# Side-chain recognition between a minibinder and PagL

The target was the lipid A deacylase PagL from Bordetella bronchiseptica: CATAQAQPTQGGVSLHYGIGDHYQRVTLNYETPTLWSHQFGGNWGRLDLTPELGASYWWADGSRSPGHVWQASAIPMFRWWTGERFYIEAGIGATVFSSTSFADKRIGSAFQFGDHIGLGFLLTPSNRIGLRYSHFSNAGIKEPNPGLDIVQLTYTYQF

The starting minibinder had 65 residues: DDDDEEELRRRLFREFKEAMAILFSGVDDEEEIFEVIQILIKVMLFNMFGAEAVKLFEELVRRLQ

Backbone model:
Amino acid sequence: CATAQAQPTQGGVSLHYGIGDHYQRVTLNYETPTLWSHQFGGNWGRLDLTPELGASYWWADGSRSPGHVWQASAIPMFRWWTGERFYIEAGIGATVFSSTSFADKRIGSAFQFGDHIGLGFLLTPSNRIGLRYSHFSNAGIKEPNPGLDIVQLTYTYQF
Amino acid sequence: DDDDEEELRRRLFREFKEAMAILFSGVDDEEEIFEVIQILIKVMLFNMFGAEAVKLFEELVRRLQ
């Protein structure tokens, strides 16, 4: 292919560190090879669909209870590469928490949807950094549904 | 109204489960990928903007076919 630097990835591994309302999160994340890609005409860039699989650990500050929860996630992530090094991303995924209570919140069900939006930069052909906002809720399937929000710094080594 | 929205929610959840299963099973069929993408867009629209946004999207798709 003529523009190897702009090609969809062959996969990757990410570490995410997130901060929310008196809680924090760390995630080990695997990106599969990009499943689908569409190159726009002109200077509009490329849209990729790249599935992600992650395992996360959340912990709460102070006396909030329960103090910890584990999470497993699967996220089809759309990434719009507006140029060679910058992307905007959005996705909707499925996630399962190890408990239905965390940090003084009851979340109704172990299953949650994850809504994700973010941006990132390709520092080298193999290294990306990014900023991602995620909202986890069950979309009204079961009450209570207060939602969990988190802002994350991401580092990805892509193959 | 409430019944319509709840029926839409149930349909979208069912479609979402199917789309996730297809996507993570190693799909390489372009028609199936496009169907999955439409489902993912509808779920995102429902979660962000509600039932009316989904209905508008479905009508737009129908009129373009």

The site lay mainly on the strands of PagL. It ran from W36 and H38, across a hydrophobic patch of P76, F78, I92 and F113, to polar D115 and a loop bearing A139 and I141. Two binder helices covered this surface.

All structures were computed rather than measured, as were the outcomes, which came from comparing modelled interfaces. Mutations were made only in the binder, and each mutant was compared with the parent sequence, the best design up to that point.

## Helix 2 beside D115 and I92 of the target

N47→Q ranked lower than the starting sequence and was discarded. Glutamine kept asparagine's hydrogen bond to target D115, but binder V43 lost contact with target I92, and binder M44 with target F78. The longer amide may have preserved its bond at the expense of neighbouring packing.

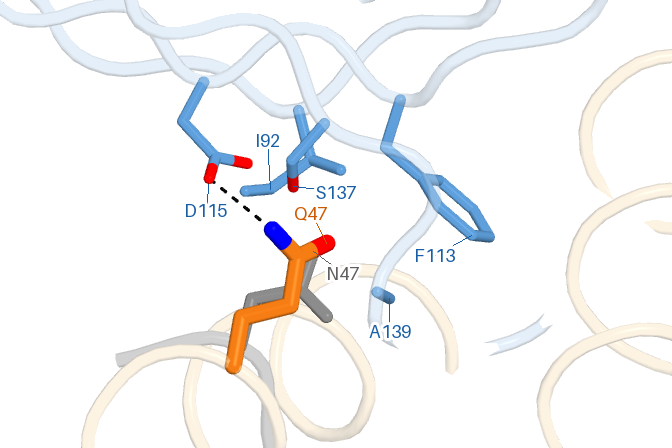
N47→Q near target F113, D115 and S137, with the old side chain in gray, the new one in orange and target residues in blue. In every panel, a dashed line is a polar contact in that particular model; the text follows the consensus of the predictions, so the two can differ.

V43→M was predicted to improve binding and gave the new parent sequence. Valine had touched target I92, whereas methionine also reached F113. Its longer, flexible side chain probably covered hydrophobic surface that the short, branched valine left open.

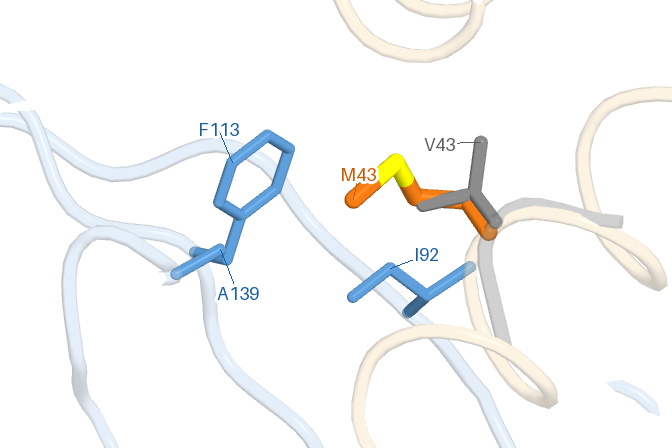
V43→M with target I92, F113 and A139.

## The phenylalanines of helix 1

F16→N probably impaired predicted binding and was not retained. The ring had rested against target I92, G93, A94 and F113, while asparagine found no lasting partner. A small polar amide seemed poorly suited to this nonpolar surface.

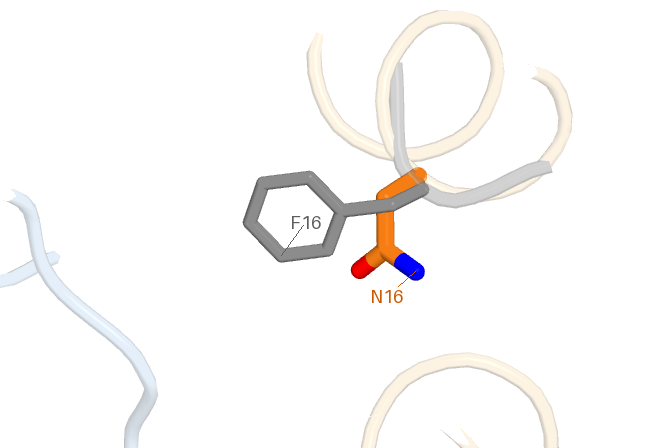
F16→N, with the old binder superimposed on the new pose and no target residue near enough to draw.

With F13→L, the design ranked lower, and the parent sequence stood. Leucine still met target F113 and I141 but lost F111. Hydrophobic character alone apparently could not replace the breadth of an aromatic ring.

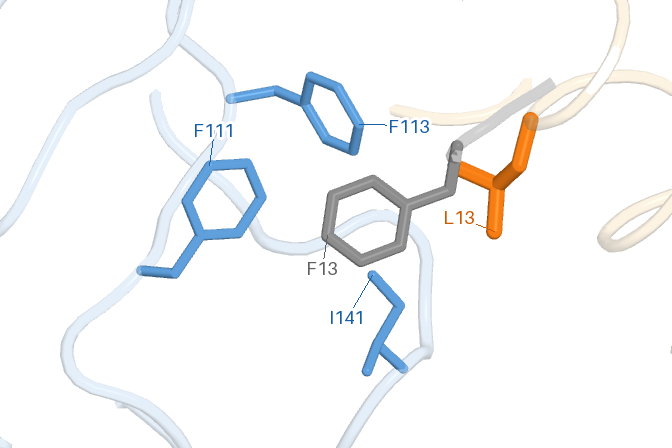
F13→L with target F111, F113 and I141.

## The central strands and the H38 edge

L40→Y ranked higher and was carried forward. Leucine on helix 2 had lain against target P76, F78 and I92. Tyrosine retained F78 and I92, added G91 and hydrogen-bonded to the P76 backbone, so its ring and hydroxyl may both have helped. Hydrogen bonds also appeared between binder E30 and target H38, and between the binder's L23 backbone and target W36.

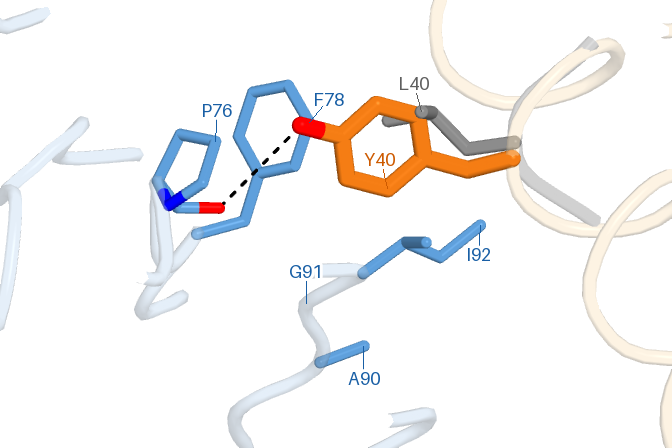
L40→Y with target P76, F78, G91 and I92, the old binder overlaid on the new pose.

M20→F + M44→N was predicted to impair binding severely and was dropped. On helix 1, phenylalanine only grazed target P76, against which M20 had packed. On helix 2, M44 had spanned target A90, G91, I92, D115 and I117, of which asparagine retained just I92. Lost packing was a plausible cause, although neither mutation was tested alone.

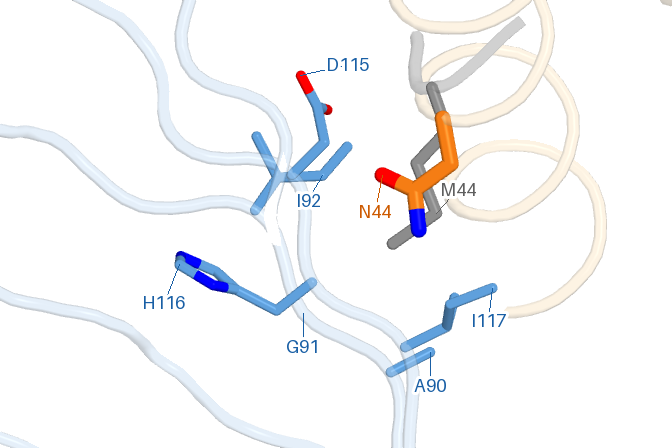
M44→N with target A90, G91, I92, D115 and I117.

E30→D fell far below the parent sequence in rank. Glutamate on helix 2 had leaned on target H38 and hydrogen-bonded to it. Aspartate carried the same charge on a shorter arm, suggesting that reach mattered, but the mutant could not be placed reliably enough to confirm this.

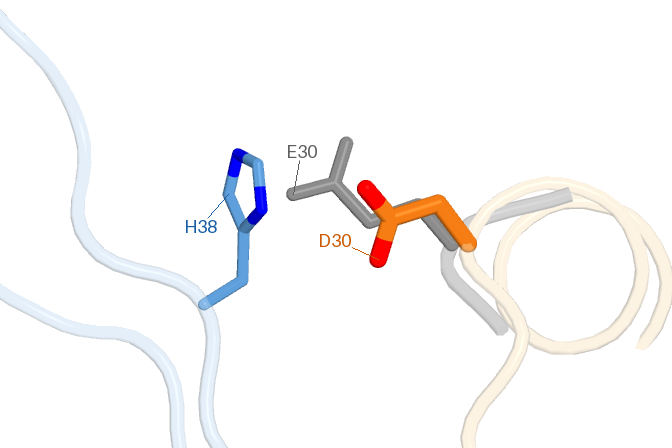
E30→D beside target H38, with the old binder superimposed on the new pose.

For F24→W + M44→V, binding was predicted to be greatly impaired, and neither mutation was kept. F24 on helix 1 had contacted target L35 and P76, while M44 had covered the central strands. No dependable pose emerged, so the contacts could not show whether the larger ring, the shorter valine or both were responsible.

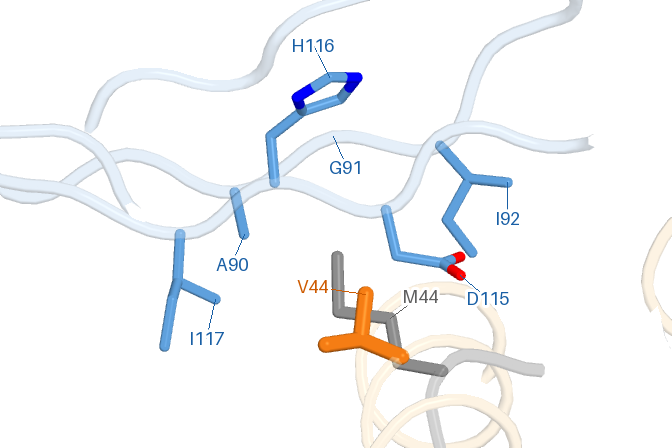
M44→V with target A90, G91, I92, D115 and I117.

## Along helix 2

N47→T left the ranking essentially unchanged, and asparagine stayed. Threonine preserved the hydrogen bond to target D115 and the backbone bond to H135, adding a backbone bond to S137 and contact with F113. Losses elsewhere, including binder F13's contact with target A139, may have offset these gains.

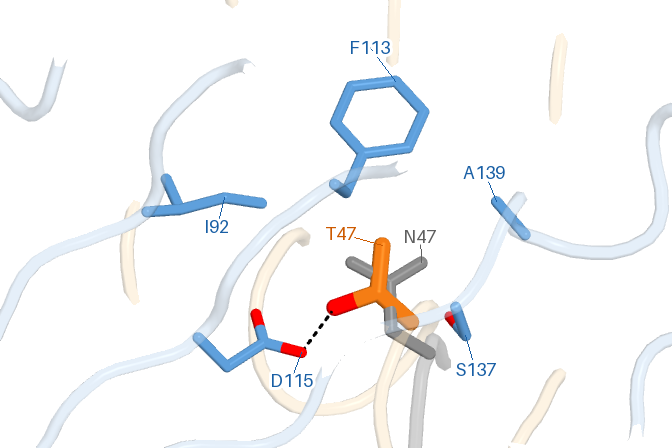
N47→T with target F113, D115 and S137.

E30→Y was predicted to impair binding sharply and was set aside. Tyrosine made no persistent target contact, giving up both the hydrogen bond and the packing with H38. Together with the aspartate mutant, this suggested a need for glutamate's particular combination of length and carboxylate.

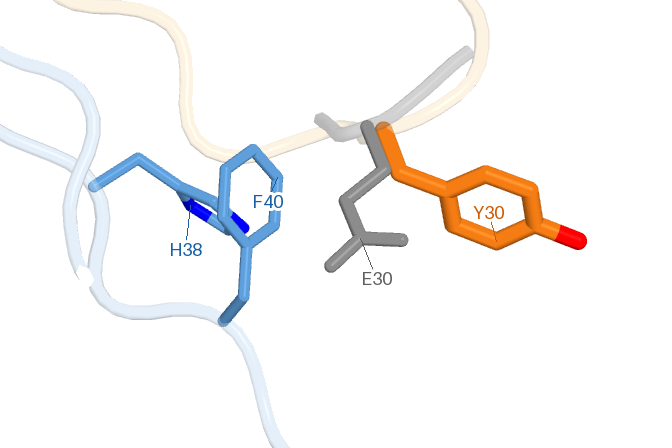
E30→Y with target H38 and F40.

I39→T ranked about level with the parent sequence and was not adopted. Neither side chain engaged the target consistently, which probably explained the tolerance.

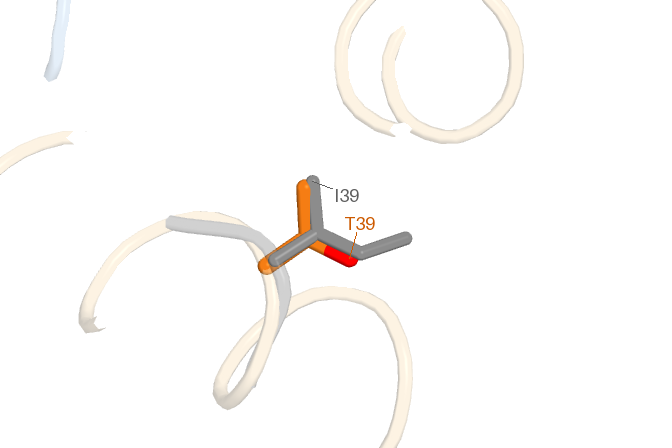
I39→T, with no target residue close enough to show.

M44→L ranked far lower, so methionine remained. Leucine held target I92 and D115 but lost A90, G91 and I117, and binder F13 parted from target F113 and I141. Since leucine is also hydrophobic, shape seemed decisive: an unbranched chain may have lain along the strands more readily.

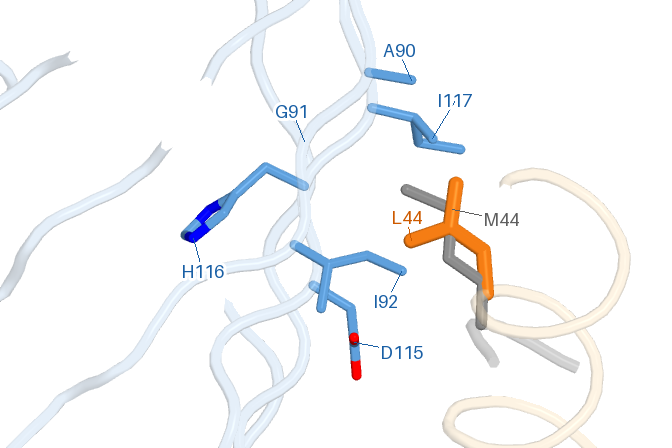
M44→L with target A90, G91, I92, D115 and I117.

## The polar rim and the adjoining hydrophobic patch

F16→M + M48→S was predicted to impair binding and went no further. Methionine at position 16 merely brushed target I92, where the ring had packed. Serine hydrogen-bonded to target D115 but gave up M48's packing against D115, Y133 and H135. Either loss of coverage could have contributed.

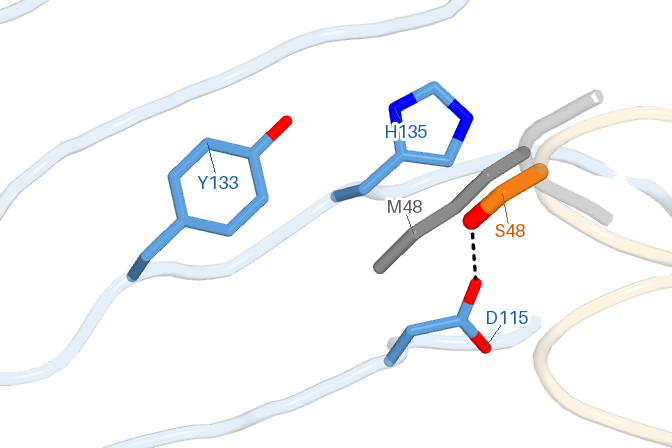
M48→S with target D115, Y133 and H135.

Y40→L + M48→K ranked slightly higher and became the parent sequence. The restored leucine kept target F78 and I92 but lost G91 and the bond to the P76 backbone. Lysine still lay against target H135 and, in place of methionine's other packing, formed a hydrogen bond to Y133 and a salt bridge with D149. These polar contacts may have compensated for removing a tyrosine that had helped earlier, but the paired mutations could not be credited separately.

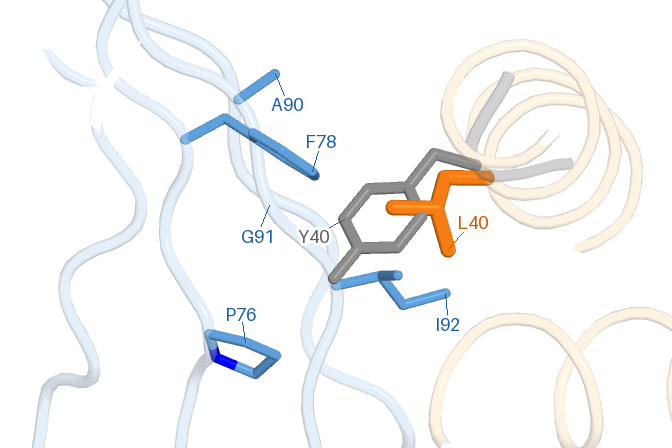
Y40→L with target P76, F78, G91 and I92.

F13→L + M43→V brought a large predicted impairment of binding and was rejected. Position 13 kept target F113 but lost A139 and I141, while position 43 kept I92 but lost F113. Binder R9 also lost its hydrogen bond to the target's A139 backbone. Each smaller residue had ranked lower in an earlier single comparison, suggesting that both contributed here.

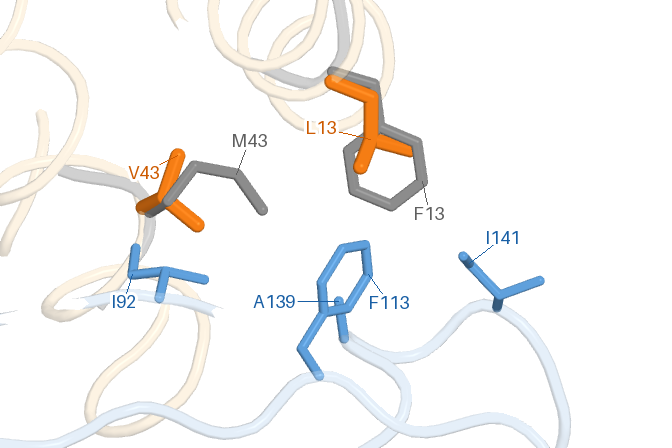
F13→L + M43→V with target I92, F113, A139 and I141.

## The interface as a whole

The best design carried V43→M + M48→K relative to the start and ranked far above it, with moderate confidence in the predicted interface.

Its sequence was: DDDDEEELRRRLFREFKEAMAILFSGVDDEEEIFEVIQILIKMMLFNKFGAEAVKLFEELVRRLQ

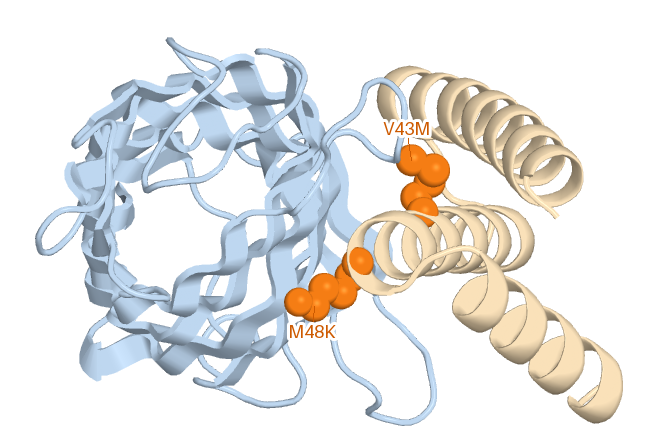
The final complex, with the target in pale blue, the binder in pale orange and the side chains of V43→M + M48→K as orange spheres.

The predictions favored broad hydrophobic coverage around target I92 and F113, supplied by aromatic rings at binder position 13 and probably 16, and by long, unbranched methionines at 43 and 44. Position 40 accommodated leucine or tyrosine against target F78, with tyrosine preferred in the direct comparison. Binder M20, L23 and F24 extended the nonpolar face toward target P76 and W36.

At the margins, the predictions favored matched polar partners: glutamate at 30 for target H38, asparagine or threonine at 47 for D115 and, less certainly, lysine at 48 for Y133 and D149. They argued against shortening or branching the central methionines, replacing the rings at 13 and 16 with smaller groups, lengthening the amide at 47, or exchanging E30 for aspartate or tyrosine.